Q: A tryptophan stands out in the loops of this site on the target, a eukaryotic glutathione peroxidase. How does the starting minibinder meet it?

Target: MGASESVPEKSIHEFTVKDIRGKDVQLSTYRGKVLLVVNVASKCGFTDSNYTQLTQLYNKYKEKGLEILAFPCNQFLRQEPGTSEEAQEFACTRYKAEYPIFKKVRVNGPDATPVYKFLKSNASGFLGSRIKWNFTKFLVNKEGQVIKRYGPTTSPLAIEADIKKAL

Starting binder: QEEFDIEKLNGKSLEEPIRILLKRLGENPNLQEKYRQYKREFEEIEKNKKDSEKEKMIKYQALIIKILDAL

Here is the predicted structure of the unmutated complex.
Amino acid sequence: MGASESVPEKSIHEFTVKDIRGKDVQLSTYRGKVLLVVNVASKCGFTDSNYTQLTQLYNKYKEKGLEILAFPCNQFLRQEPGTSEEAQEFACTRYKAEYPIFKKVRVNGPDATPVYKFLKSNASGFLGSRIKWNFTKFLVNKEGQVIKRYGPTTSPLAIEADIKKAL
Amino acid sequence: QEEFDIEKLNGKSLEEPIRILLKRLGENPNLQEKYRQYKREFEEIEKNKKDSEKEKMIKYQALIIKILDAL
């Protein structure tokens, strides 16, 4: 949609992503849930704190309508070098991540996955659109609209108040 | 301003990416105070012999993010 046209706001629910086996997942299946969308990596200095706190948030709010959508990405110093399956196994066994972990994606560049192009173009208040590092977070409301973007040094627990407000 | 593309850096160590980012920061005449500040920070991380590899990785990655935010 062109920025100069008065059109309905885009929703994340219009996008399809791939699970770890390459099977299509329509994000409309998450309609009515608040989504925390995060690009993840297993070999980052922030990995332990972020996965630990993402799991804490998920366990606290999953029955209240929170979902976490994790996308492994190798674009930041190659800190996610393995397969999508290895990234899922790492998160599940080490951090008990029971939220969806999808097939590895690119988040920057001309071949960035469409859902990340949508996320970057719809996060208000940000200069520059690029994802800067692992564990960049996007909060998406129940209607699929991007509410806010958080940088890699913003802990998952620091987002809790905004999650509660969106639930 | 164009954002620096971190994907172009080799990820085998953190020191070389930081040196490249610092060079870019130092080439911008409007960012000289930040260049000097972050260069000192890098040197302090390098000389610290007590940090574990994990602690050093955390400090280096936080520094990378600071430099990227300044660029």

A: That is the target's Trp133, contacted by binder Ile6 from a loop and by Gln61, Ile64 and Val65's starting counterpart at that turn of helix 3, an isoleucine. Every structure and every effect on binding here is computed rather than measured.

Q: Each swap is made in the binder and compared with the best so far, the working design. Does glutamate 3 to aspartate improve binding?

A: No, predicted binding is on a par. Neither acid makes a steady target contact from this loop. A backbone hydrogen bond appears between binder Gly11 and target Leu77, but Glu3 stays.

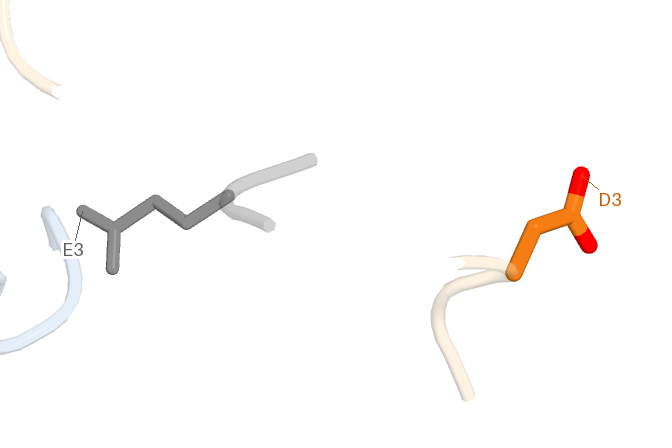
Glutamate 3 to aspartate, with the old binder laid onto the new pose, shows the old side chain in gray and the new in orange, with no target residue (otherwise blue) close enough to draw. These views use one predicted model apiece and draw its polar contacts as dashes; the description keeps to bonds found in a majority of the models.

Q: I only have budget for variants that improve binding. Does proline 17 to lysine qualify?

A: It doesn't; predicted binding goes down. Pro17, in helix 1, rests against target Leu77, while the lysine variant cannot be placed reliably. A long, positive side chain may be unwelcome here.

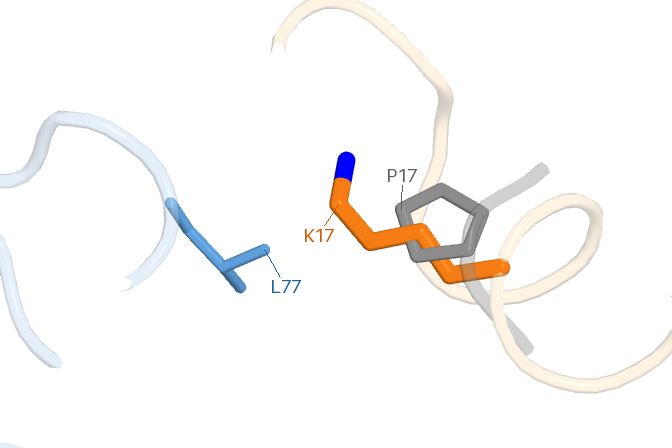
Proline 17 to lysine, with target Leu77.

Q: Does isoleucine 65 to valine damage the interface?

A: No, it is predicted to benefit binding, and Val65 joins the working design. Both side chains meet target Phe46, Trp133 and Pro152, and valine, one carbon smaller, may fit that hydrophobic patch more comfortably. Binder Glu3 also gains a salt bridge to target Arg130.

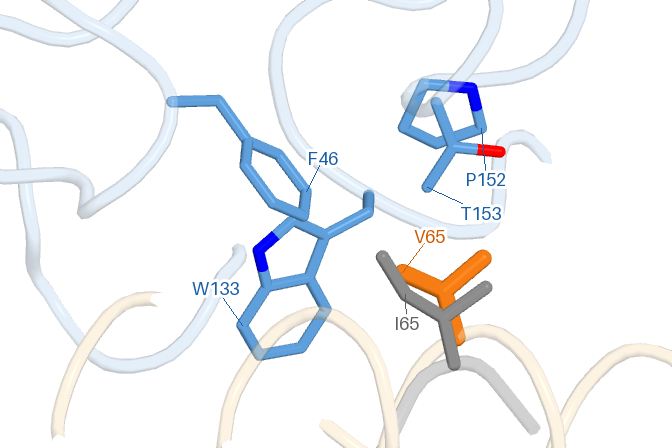
Isoleucine 65 to valine, with target Phe46, Trp133, Pro152 and Thr153.

Q: If we introduce isoleucine 58 to asparagine, should the binder improve?

A: No, expect a decline. Ile58, in helix 3, lies against target Gly45, which asparagine only grazes. Binder Met57 also loses Gly45, and Gln61 loses its contact with target Phe46 and its hydrogen bond to Trp133. Despite new contacts with target Leu77, a small polar residue seems to seat this helix poorly.

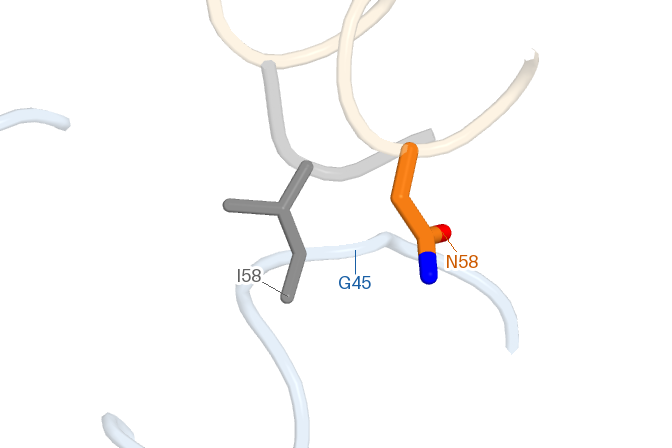
Isoleucine 58 to asparagine, with target Gly45.

Q: Suppose we swap methionine 57 to glutamine. Is this a poorer binder?

A: No, it is modelled as about as good. Glutamine gives up the contact between helix 3's Met57 and target Gly45, while binder Ile6 and Leu9 pick up target Leu77, perhaps compensating. Met57 stays.

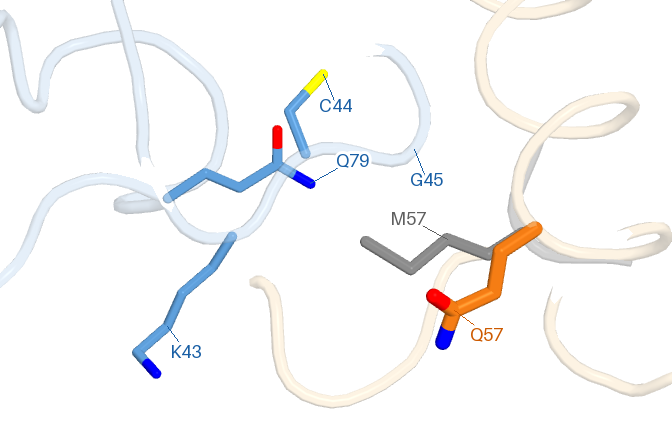
Methionine 57 to glutamine, with target Lys43, Cys44, Gly45 and Gln79.

Q: Compared with the working design, does glutamine 61 to methionine improve binding?

A: No, predicted binding declines sharply. Gln61 hydrogen-bonds to the target's Gly45 backbone and Trp133, while nestling against Phe46 and Trp133. The methionine variant has no dependable placement, plausibly because it lacks the polar tip for those bonds.

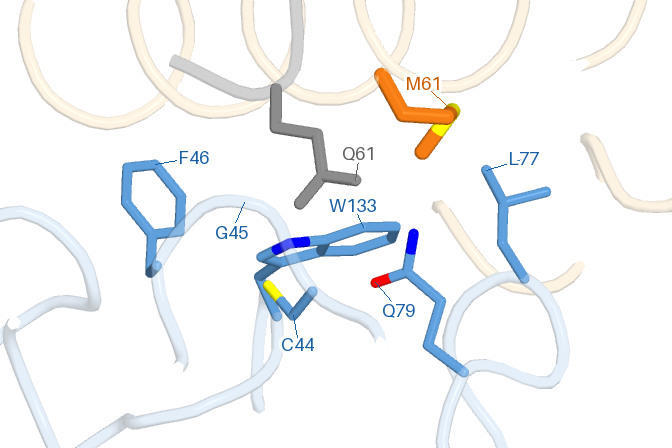
Glutamine 61 to methionine, with target residues including Gly45, Phe46 and Trp133.

Q: Does isoleucine 58 to valine earn a place in my budget?

A: It doesn't; computed binding is flat. Valine keeps the contact with target Gly45 and adds Phe46, so a smaller hydrophobic side chain appears adequate, with no advantage.

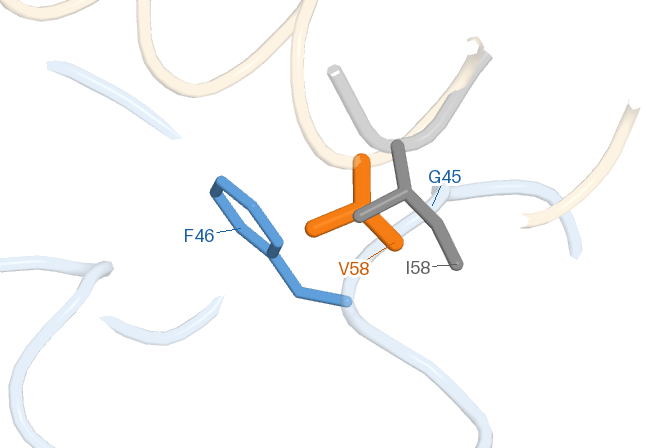
Isoleucine 58 to valine, with target Gly45 and Phe46.

Q: Does glutamine 61 to glutamate harm the interface?

A: No, the predicted benefit is large, and Glu61 is carried forward. It keeps glutamine's contacts with target Gly45, Phe46 and Trp133, touches Cys44, and adds a hydrogen bond to Gln79. Glutamate has nearly the same shape but accepts hydrogen bonds at both oxygens, which probably suits this cluster of donors.

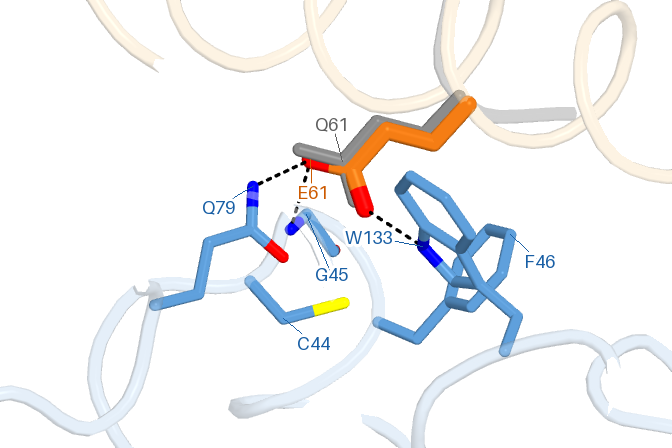
Glutamine 61 to glutamate, with target Cys44, Gly45, Phe46, Gln79 and Trp133.

Q: Should we expect an improvement from glutamate 2 to lysine?

A: No, expect no meaningful change. This loop position has no lasting target contact with either charge. Binder Leu68 gains contact with target Trp133, but the swap is left out.

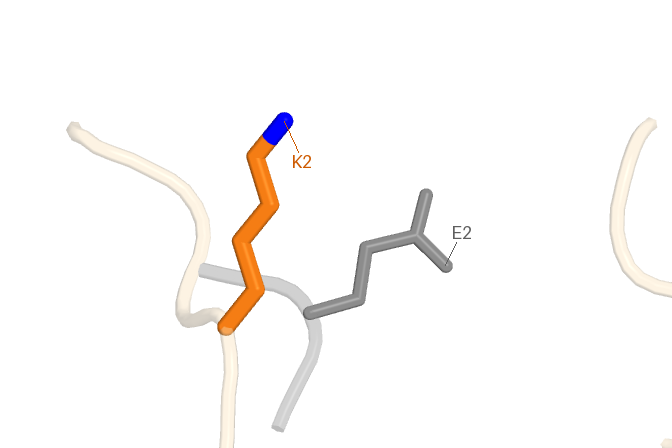
Glutamate 2 to lysine, with no target residue close enough to draw.

Q: Suppose we swap glutamate 61 to valine. Does the binder become poorer?

A: Yes, far poorer in the predictions, and where it sits becomes uncertain. Valine is short and nonpolar, so it cannot supply glutamate's hydrogen bonds to target Gly45, Gln79 and Trp133, the likely cause.

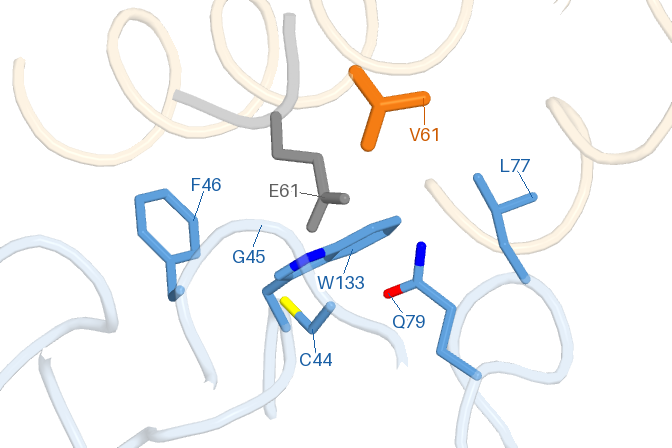
Glutamate 61 to valine, with target residues including Gly45, Gln79 and Trp133.

Q: Does the aspartate 69 to glycine variant bind better than the working design?

A: No, predicted binding declines. Asp69, in helix 3, forms a salt bridge with target Lys132, which glycine hardly reaches. Binder Leu68 loses Lys132 too, and Glu3 stops leaning on target Arg130, though other contacts appear. Both the missing charge and glycine's tendency to loosen helices could contribute.

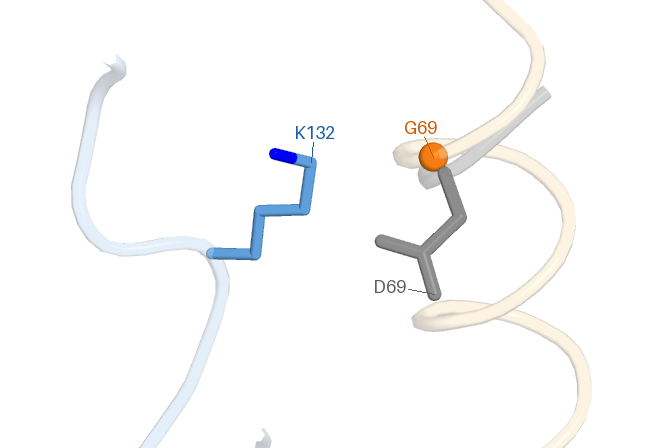
Aspartate 69 to glycine, with target Lys132.

Q: Does proline 17 to alanine qualify for my budget?

A: It qualifies; predicted binding goes up, and Ala17 enters the working design. The contacts don't explain why. Alanine drops proline's contact with target Leu77, and although binder Asn10 gains target Arg78, binder Glu7 and Lys54 lose their bonds to target Gln75 and Asp48, respectively. Alanine may suit helix 1 while avoiding lysine's bulk and charge.

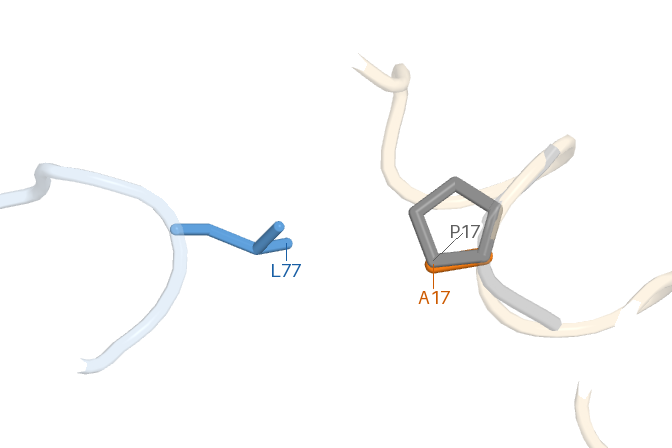
Proline 17 to alanine, with target Leu77.

Q: Is phenylalanine 4 to tyrosine damaging to the interface?

A: No, binding is expected to hold. Phe4, in a loop, has a backbone hydrogen bond to target Arg130. Tyrosine merely brushes that arginine, and binder Glu3 loses its salt bridge there, suggesting these links are dispensable. Phe4 stays.

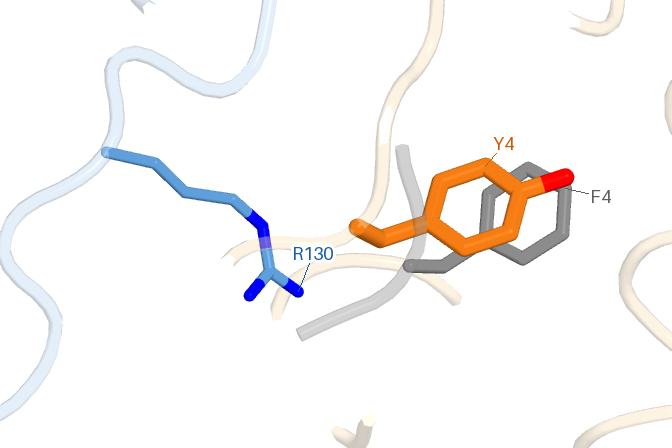
Phenylalanine 4 to tyrosine, with target Arg130.

Q: If we introduce lysine 47 to alanine, should binding improve?

A: No, expect much the same. Neither residue engages the target steadily from helix 2. The salt bridge between binder Lys54 and target Asp48 returns without evident benefit.

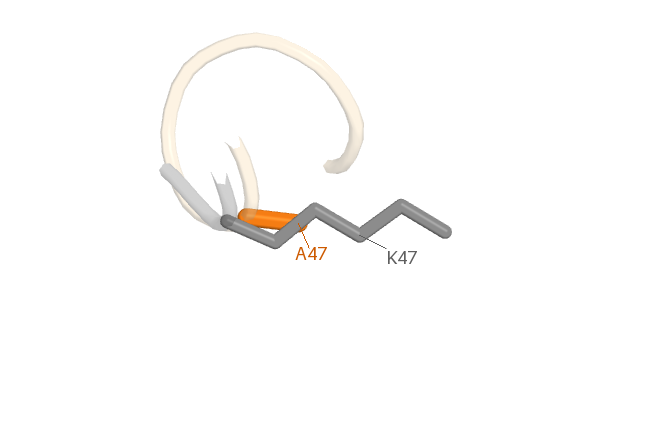
Lysine 47 to alanine, with no target residue close enough to draw.

Q: Suppose serine 13 to threonine is present. Is the binder poorer?

A: No, it is predicted to be about as good. Neither small hydroxyl side chain holds a target contact from this loop, and Ser13 remains.

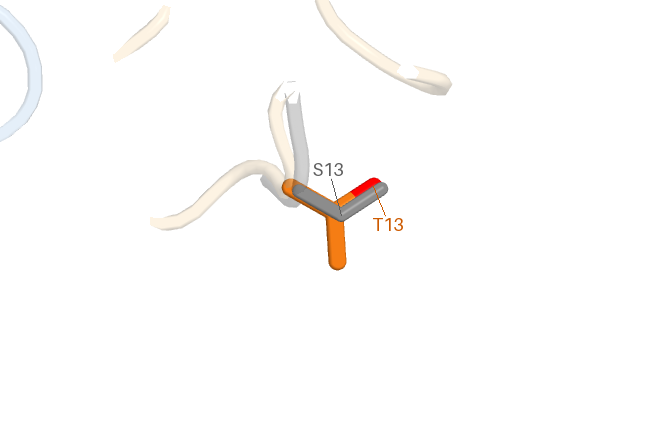
Serine 13 to threonine, with no target residue close enough to draw.

Q: Against the working design, does isoleucine 58 to tyrosine improve binding?

A: No, computed binding is level, so Ile58 stays. Tyrosine leans on target Phe46 instead of Gly45. Binder Glu7, Leu9 and Asn10 gain contacts with target Gln75, Trp133 and Leu77, respectively, while Glu61 loses its packing against Trp133. These shifts may cancel.

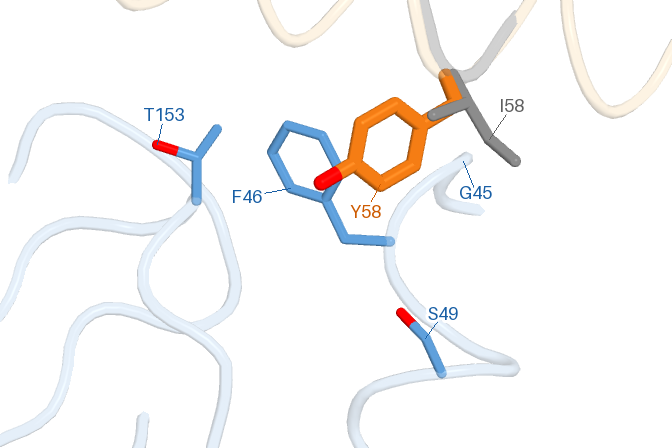
Isoleucine 58 to tyrosine, with target Gly45, Phe46, Ser49 and Thr153.

Q: Which design comes out best overall?

A: The one combining isoleucine 65 to valine, glutamine 61 to glutamate and proline 17 to alanine. It is predicted to bind far better than the start, with a confidently modelled interface.

Final binder: QEEFDIEKLNGKSLEEAIRILLKRLGENPNLQEKYRQYKREFEEIEKNKKDSEKEKMIKYEALIVKILDAL

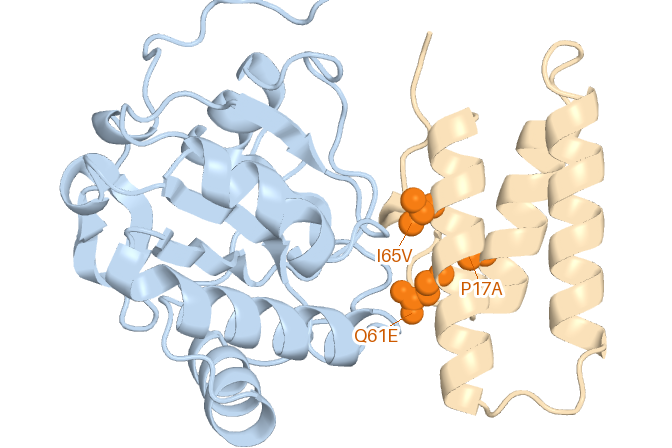
The whole final complex, with the target pale blue, the binder pale orange and the side chains that differ from the start as orange spheres.

Q: What does this target want from a binder?

A: The predictions favor an interface carried by helix 3, above all by glutamate at 61, accepting hydrogen bonds from the target's Gly45 backbone, Gln79 and Trp133. Around it they favor hydrophobic cover: binder Ile6, Ile64 and Leu68 meet Trp133, and valine beats isoleucine at 65. Position 58 seems to need nonpolar surface more than a particular size, since isoleucine, valine and tyrosine all serve. Aspartate at 69, facing target Lys132, and alanine at 17 are also preferred.

They argue against methionine or valine at 61 most strongly, then asparagine at 58, glycine at 69 and lysine at 17. The swaps at binder positions 2, 3, 4, 13, 47 and 57 leave predicted binding about level, even when new contacts appear.